Designing a nanobody against a HicB family antitoxin

The target, a type II toxin-antitoxin system HicB family antitoxin from Cytophagales: MEKPRLYKIIITRDPDEGFYVAEIPTLSPCITYGETLSEALKMAKEAIEGVIESRLENGYPIPDDNEMLQQQQTQFETIITIDRNSADYHSIAV

The starting binder, a 113-residue nanobody: DVQLQASGGGSVQAGGSLRLSCVASQNPYTLKLAGWYRQVPGSQRERVALIDFARPKDAGSVEGRFTISRDNAKNSIYLQMNNLKPEDSAVYYCRAISGNGYWGQGTQVTVSS

The two are predicted to dock like this:
């Protein structure tokens, strides 16, 4: 009986490239990017799987965020840029 | 803070080759997502190549003449530049992409006709 491993993913929009950087602190170094938020999350899953595989091959422990996430309310924070040159769209009130 | 040191620039004749190196000195994990960029005076920096450990096939750039690579044991990335042309003359920068990103000092590449 295996419990799933949960991981916190931090998404940051890179100010120079404009793409989305996904970092997984508990598996550091575990980092990738995507041109969209959806792609960044897909790539993060693949990056996590690769780090886990590498740690298994080398006999290293595989930490996870299960205890932290079971004990704390989970929130997702992100920043979405609305391009004003997509012109006919209204601003989002903050 | 991560410090990045880029080297390997210089002057070459057109058709020549150079290999740029970038080493991260303070955090051995820094270059998992990283790239090379170049800038001529008066222009914005442009991406030359990007390397992402999660994507083992790295994009070639600049008409297939430049190849980015990584040596994890040395915490370094490289840019192999072949068949150089005068329009490749620029200051080349390496960058580690983590949150806000970290930039190395540039190394000058000058290609003469």
């Amino acid at each position: 009986m295996e419990k799933p491993r949960l991981y916190k993913i931090i998404i940051t929009r890179d100010p120079d490239e404009g793409f989305y950087v996904a970092e997984i602190p508990t598996l550091s170094p575990c980092i990738t990017y995507g041109e969209t938020l959806s792609e960044a999350l897909k790539m993060a899953k693949e990056a996590i799987e690769g780090v886990i595989e590498s740690r298994l091959e080398n006999g290293y422990p595989i930490p996870d965020d299960n205890e932290m996430l079971q004990q704390q309310q989970t929130q997702f924070e992100t920043i979405i840029t609305i391009d004003r040159n997509s012109a006919d769209y209204h601003s989002i009130a903050v | 803070d991560v410090q990045l040191q880029a080297s390997g620039g210089g002057s070459v004749q057109a058709g020549g080759s150079l290999r740029l190196s970038c080493v991260a000195s303070q955090n051995p994990y820094t270059l998992k997502l990283a790239g090379w960029y170049r800038q001529v005076p008066g222009s914005q920096r442009e991406r030359v190549a990007l390397i992402d450990f999660a994507r083992p096939k790295d994009a070639g750039s600049v008409e297939g003449r430049f190849t980015i690579s990584r040596d994890n044991a040395k915490n370094s990335i490289y840019l192999q530049m072949n068949n150089l042309k005068p329009e490749d003359s620029a200051v080349y920068y390496c960058r580690a992409i983590s949150g806000n990103g970290y930039w190395g000092q540039g190394t000058q590449v000058t290609v003469s006709s």

The site on the target spans strands (including D14, F19, V21 and I31 to G34), nearby loops (including D16, E17 and P29) and a helical stretch from E39 to V51. Residues are numbered sequentially along each chain, not by an antibody scheme. All structures and shifts in binding here come from computation, not experiment. Each variant is built on the best design so far and compared with it.

1. Problem: What does L33→Q, in the binder's CDR1, do to binding? Solution: It brings a large predicted loss and is dropped. The leucine rests against the target's V21, I31 and Y33, whereas the glutamine variant has no reliable modelled pose. A polar amide may be hard to accommodate on this greasy patch.

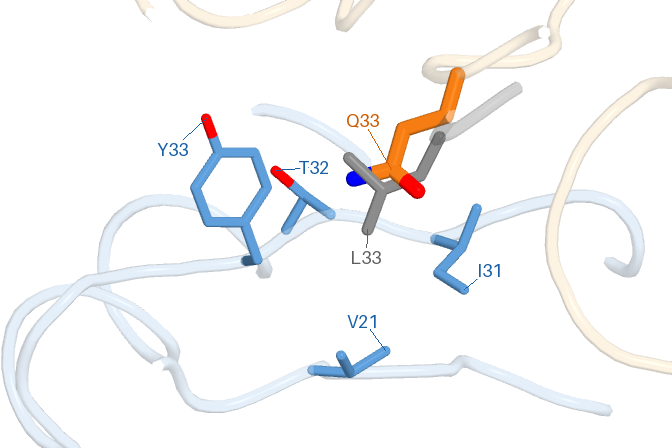
L33→Q beside the target's V21, I31 and Y33, with the old side chain gray, the new one orange and target residues blue. The close-ups each come from a single predicted structure, whose polar contacts are dashed; only those that persist from model to model count as bonds in the text.

2. Problem: How do D52→N and R55→V in CDR2 fare together with I97→P in CDR3? Solution: The set is computed to be strongly unfavorable and is discarded. Originally, binder D52 hydrogen-bonds to the target's T32, R55 hydrogen-bonds to target Y33 and forms a salt bridge with E39, and I97 leans on target F19. The variant cannot be placed with confidence. Valine cannot replace arginine's polar bonds and proline restricts the backbone, but no single change can be blamed.

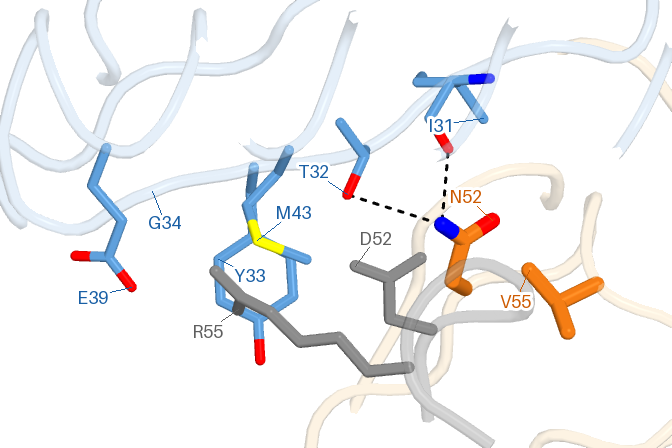
D52→N and R55→V near the target's T32, Y33, E39 and M43.

3. Problem: What happens with I97→R alone in CDR3? Solution: A predicted loss follows, so isoleucine stays. It lies against the target's F19, and with arginine no dependable pose emerges. Although the target's acidic D14 is nearby, a long, charged side chain seems a poor substitute for compact nonpolar packing.

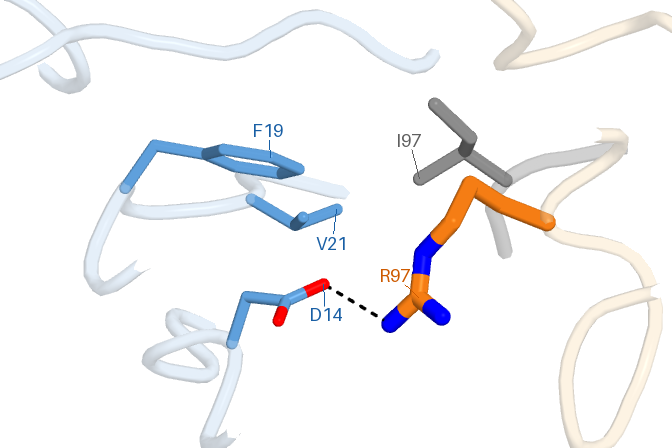
I97→R near the target's D14, F19 and V21.

4. Problem: What is the effect of F53→T in CDR2? Solution: The change is computed to be favorable and is carried forward. Phenylalanine has no stable contact with the target. Threonine packs against the target's C30 and A47 and hydrogen-bonds to the backbone of I31, including a bond from backbone to backbone. The smaller residue probably lets the loop settle along the target's strand. Elsewhere, the binder's framework R47 picks up target F19 and a salt bridge to E35, while binder R55 trades a hydrogen bond to target Y33 for one to T32.

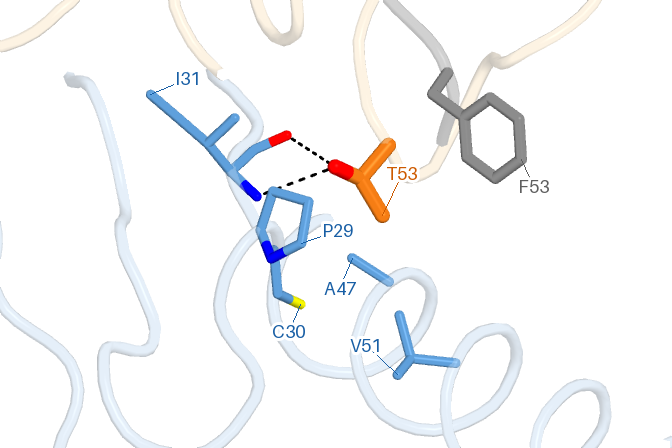
F53→T among the target's C30, I31 and A47.

5. Problem: What comes of pairing L33→S in CDR1 with I97→L in CDR3? Solution: Predicted binding is essentially unchanged, and the pair is not kept. Serine gives up leucine's contacts with the target's V21 and Y33, but still touches I31 and hydrogen-bonds to its backbone. L97 meets target F19 as isoleucine does. Binder R47 gains a hydrogen bond to target Y33, while binder R95 loses its salt bridge to D16. These trades may cancel, and they suggest that position 33 can take a small polar residue that finds a partner.

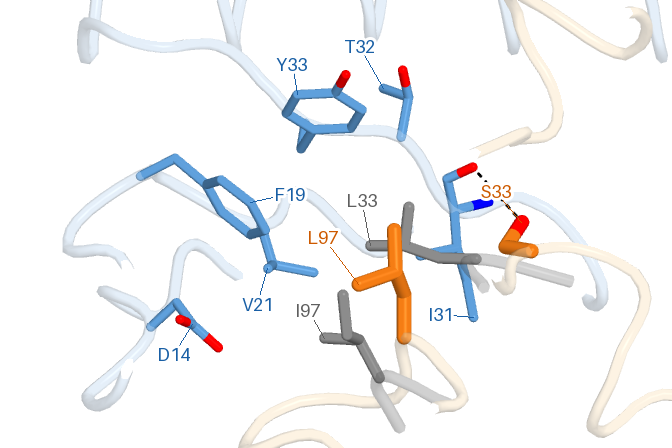
L33→S and I97→L with the target's F19, V21, I31 and Y33.

6. Problem: How does the design respond to Y29→N in CDR1 with G101→T in CDR3? Solution: It makes a large predicted gain, and both changes are kept. Asparagine sits against the target's P29, as tyrosine does. Threonine only grazes target D16, where glycine has no lasting contact, and binder I97 now reaches target V21. These small differences do not explain the size of the gain, and neither change can be credited alone.

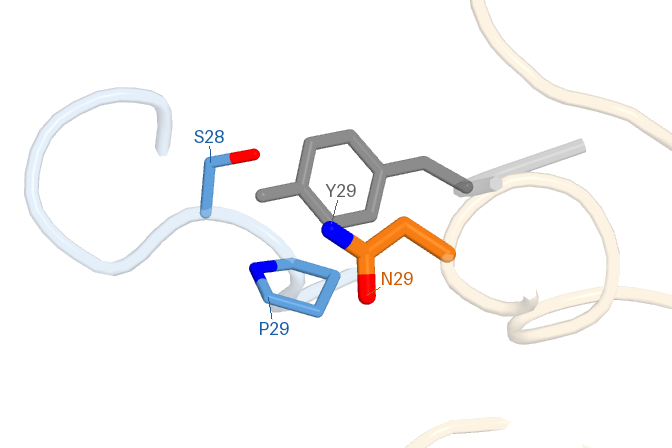
Y29→N beside the target's S28 and P29.

7. Problem: What do N29→G in CDR1 and A54→L in CDR2 do together? Solution: They are computed to be unfavorable, and neither is retained. Glycine, lacking a side chain, loses the contact with target P29. Leucine touches the same target residues as alanine, E46 and A47, but its neighbors let go: binder D52 of the target's Y33 backbone, T53 of target A47, and R55 of target E39. Leucine's bulk may shift CDR2, though the lost CDR1 contact could matter too.

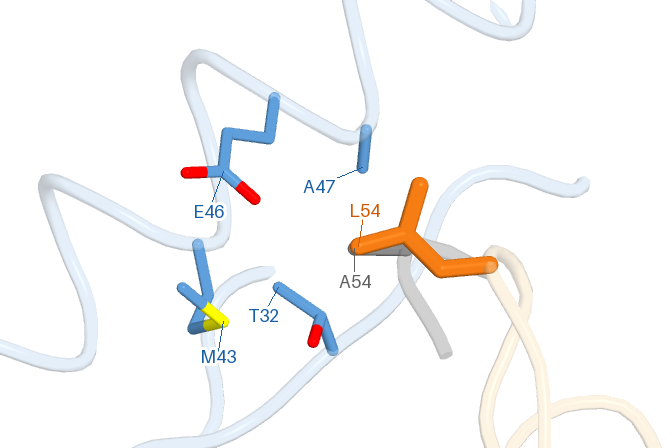
A54→L near the target's M43, E46 and A47.

8. Problem: Where does D52→Q in CDR2, combined with R95→Y in CDR3, lead? Solution: It leads to a large predicted loss and is set aside. In the best design so far, binder D52 hydrogen-bonds to the target's T32 and Y33 backbone, and R95 forms salt bridges with the target's D14, D16 and E17. No trustworthy pose is found for the variant. Tyrosine has no positive charge for that acidic cluster, and glutamine may be too long for position 52; either could be responsible.

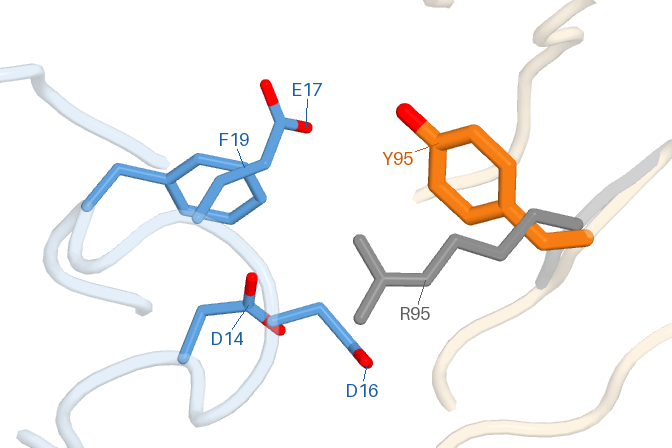
R95→Y near the target's D14, D16 and E17, with the variant laid onto the earlier design's pose.

9. Problem: How do L50→I and D52→W, both in CDR2, affect binding? Solution: The pair is computed to be highly unfavorable and is dropped. Binder L50 normally nestles against the target's F19 and Y33, while D52 bonds to target T32 and Y33. The variant's placement is uncertain. A bulky tryptophan plausibly crowds the strand that aspartate fits against, although isoleucine's different branching may also contribute.

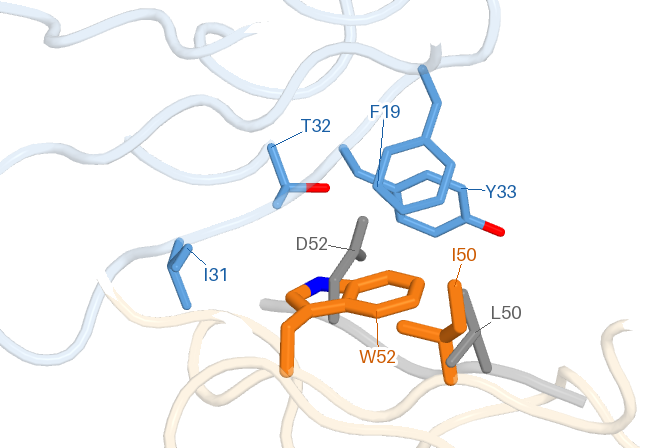
L50→I and D52→W by the target's F19, T32 and Y33.

10. Problem: What results from I97→M with G99→K in CDR3? Solution: The result is a predicted loss, so the design stays as it is. Methionine keeps isoleucine's contact with target F19 but not with V21. Glycine brushes the target's E23, yet lysine makes no steady contact despite its complementary charge. Binder R55 also loses its salt bridge to target E39. Poorer packing at 97 and the loss of glycine's flexibility are both possible causes.

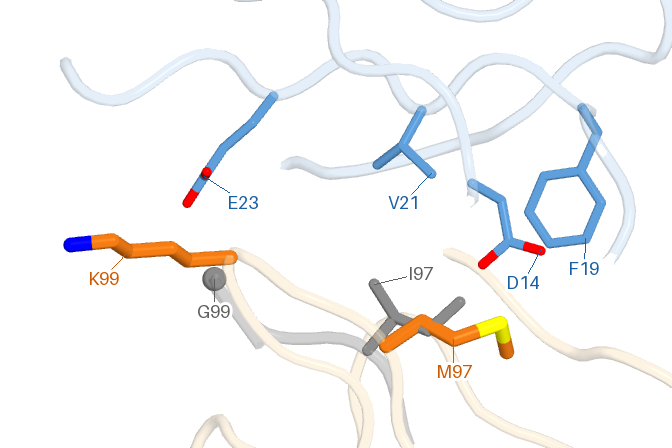
I97→M and G99→K near the target's F19, V21 and E23.

11. Problem: What does L33→F do in CDR1? Solution: The computed effect is about neutral, and leucine remains. Phenylalanine keeps the contacts with the target's V21, I31 and Y33 and adds F19, but binder D52 loses its hydrogen bond to the target's Y33 backbone. The patch apparently has room for a ring without rewarding it.

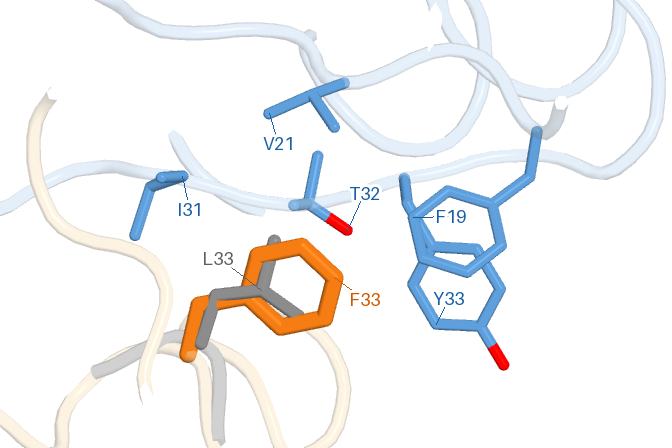
L33→F with the target's F19, V21, I31 and Y33.

12. Problem: How do A54→V and K57→R in CDR2 fare alongside S98→N in CDR3? Solution: They give a predicted gain, and all three are carried forward. Valine touches the target's A47 and G50, where alanine touches E46 and A47. Lysine has no steady partner, but R57 hydrogen-bonds to the target's T32 and Y33 backbone, packs against Y33 and M43, and forms a salt bridge with E39. It thus takes over the former role of binder R55, which now pairs with target E46. Binder R47 gains a hydrogen bond to target Y33, while D52 lets go of that residue and T53 leaves target A47. Position 98 makes no stable contact either way. The rearranged arginines may drive the gain, but this variant does not separate the changes.

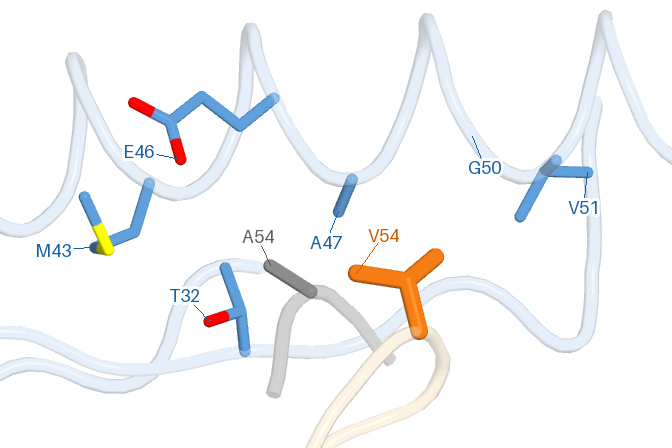
A54→V near the target's E46, A47 and G50.

13. Problem: What follows from N29→Y in CDR1, V54→A in CDR2 and G99→N in CDR3? Solution: A large loss is predicted, and the set is discarded. Tyrosine still meets target P29, and N99 skims target E23 as glycine does. Alanine keeps target A47 but no longer reaches G50. Binder R47 also loses its hydrogen bond to target Y33, and I97 its contact with V21. Undoing two kept changes may be costly, but the new residue at 99 clouds that reading.

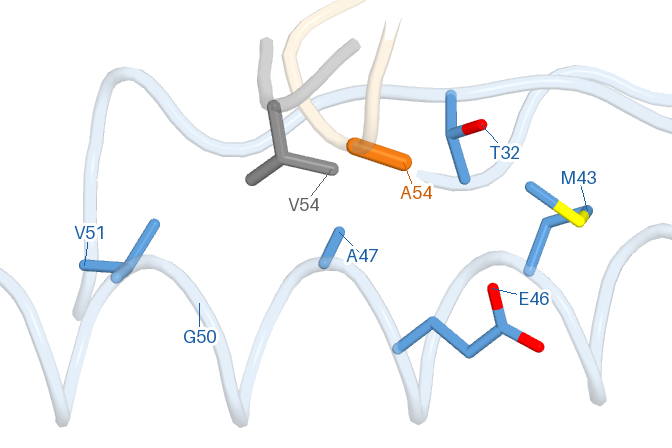
V54→A near the target's A47 and G50.

14. Problem: What happens when R57→K alone is made in CDR2? Solution: The reversal is computed to be unfavorable, so arginine stays. Lysine holds none of arginine's contacts with the target's T32, Y33, E39 and M43. Binder D52 regains target Y33 and T53 regains target A47, but other contacts go, including T53 with target C30 and V54 with G50. Charge alone is evidently not enough: arginine's flat guanidinium group can probably reach several partners at once.

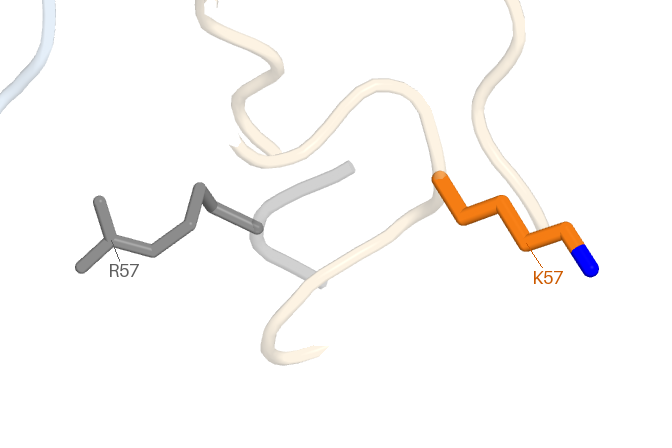
R57→K, with the old binder laid onto the new pose and no target residue close enough to be drawn.

15. Problem: What is the effect of R55→M in CDR2? Solution: It causes a large predicted loss and is not adopted. Arginine forms a salt bridge with the target's E46, while uncharged methionine finds no lasting partner. Binder R47, V54 and I97 also lose contacts with the target's Y33, G50 and V21, respectively. The salt bridge may help hold the wider interface in position.

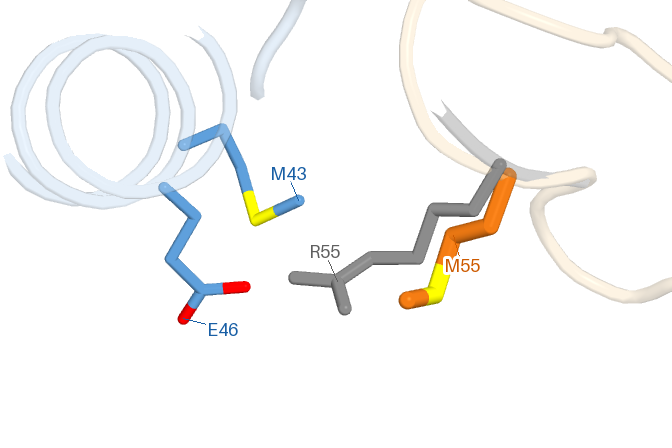
R55→M beside the target's M43 and E46.

16. Problem: How does D52→S in CDR2 combine with I97→L in CDR3? Solution: The combination is computed to be very unfavorable and is dropped. Serine preserves aspartate's packing and hydrogen bond with target T32, but binder R57 loses its hydrogen bonds to the target's T32 and Y33, and binder R47 its bond to Y33. Leucine keeps target F19 but misses V21. Aspartate's charge may help position R57. Since I97→L also appears in a neutral pair in variant 5, suspicion leans toward serine, though the background there differs.

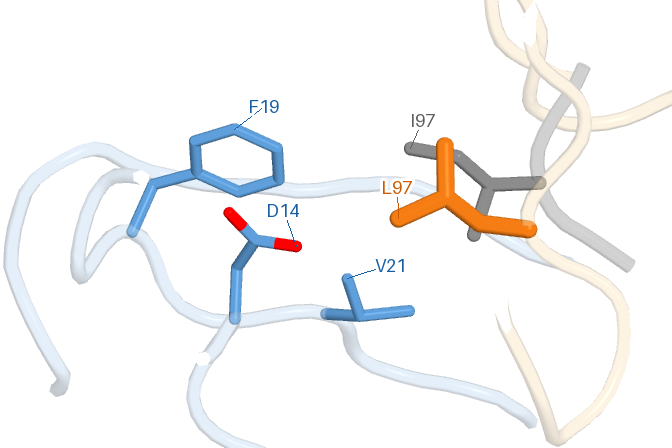
I97→L near the target's D14, F19 and V21.

The best design overall is variant 12, which carries Y29→N, F53→T, A54→V, K57→R, S98→N and G101→T. It shows a large predicted gain over the start, with a confidently modelled interface.

Its sequence: DVQLQASGGGSVQAGGSLRLSCVASQNPNTLKLAGWYRQVPGSQRERVALIDTVRPRDAGSVEGRFTISRDNAKNSIYLQMNNLKPEDSAVYYCRAINGNTYWGQGTQVTVSS

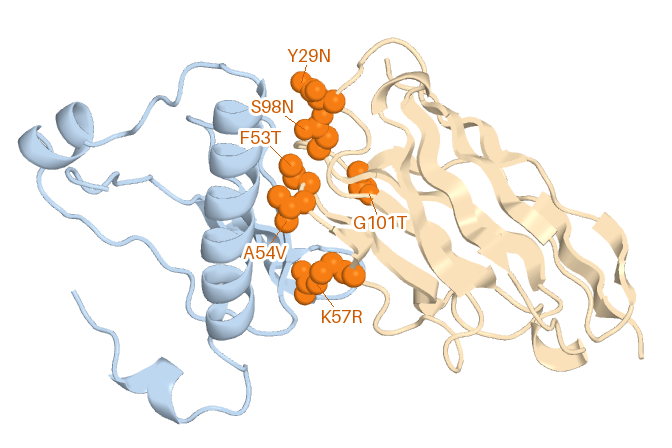
The whole final complex, with the target pale blue, the binder pale orange and side chains that differ from the start as orange spheres.

What does this target want from a binder? The predictions favor a nonpolar center ringed by arginines that meet the target's acidic residues. Binder R55 pairs with target E46 and R57 with E39, and replacing either alone is computed to be costly, even with lysine at 57. Binder R95 serves the target's D14, D16 and E17, and framework R47 serves E17 and E35, although neither is tested alone.

In the center, binder L33, L50 and I97 cover the target's F19, V21, I31 and Y33. Position 33 appears to tolerate phenylalanine, or serine alongside I97→L, and isoleucine is the favored choice at 97. Along the target's C30 to T32, the predictions favor a small threonine at binder position 53 and aspartate at 52, though every replacement of that aspartate comes with other changes. N29, V54 and T101 are supported only as parts of favorable combinations.

The predictions argue against glutamine at binder position 33, arginine at 97, phenylalanine at 53 and giving up the charge at 55. Less firmly, they discourage replacing D52 or G99 and putting a residue as bulky as leucine at 54.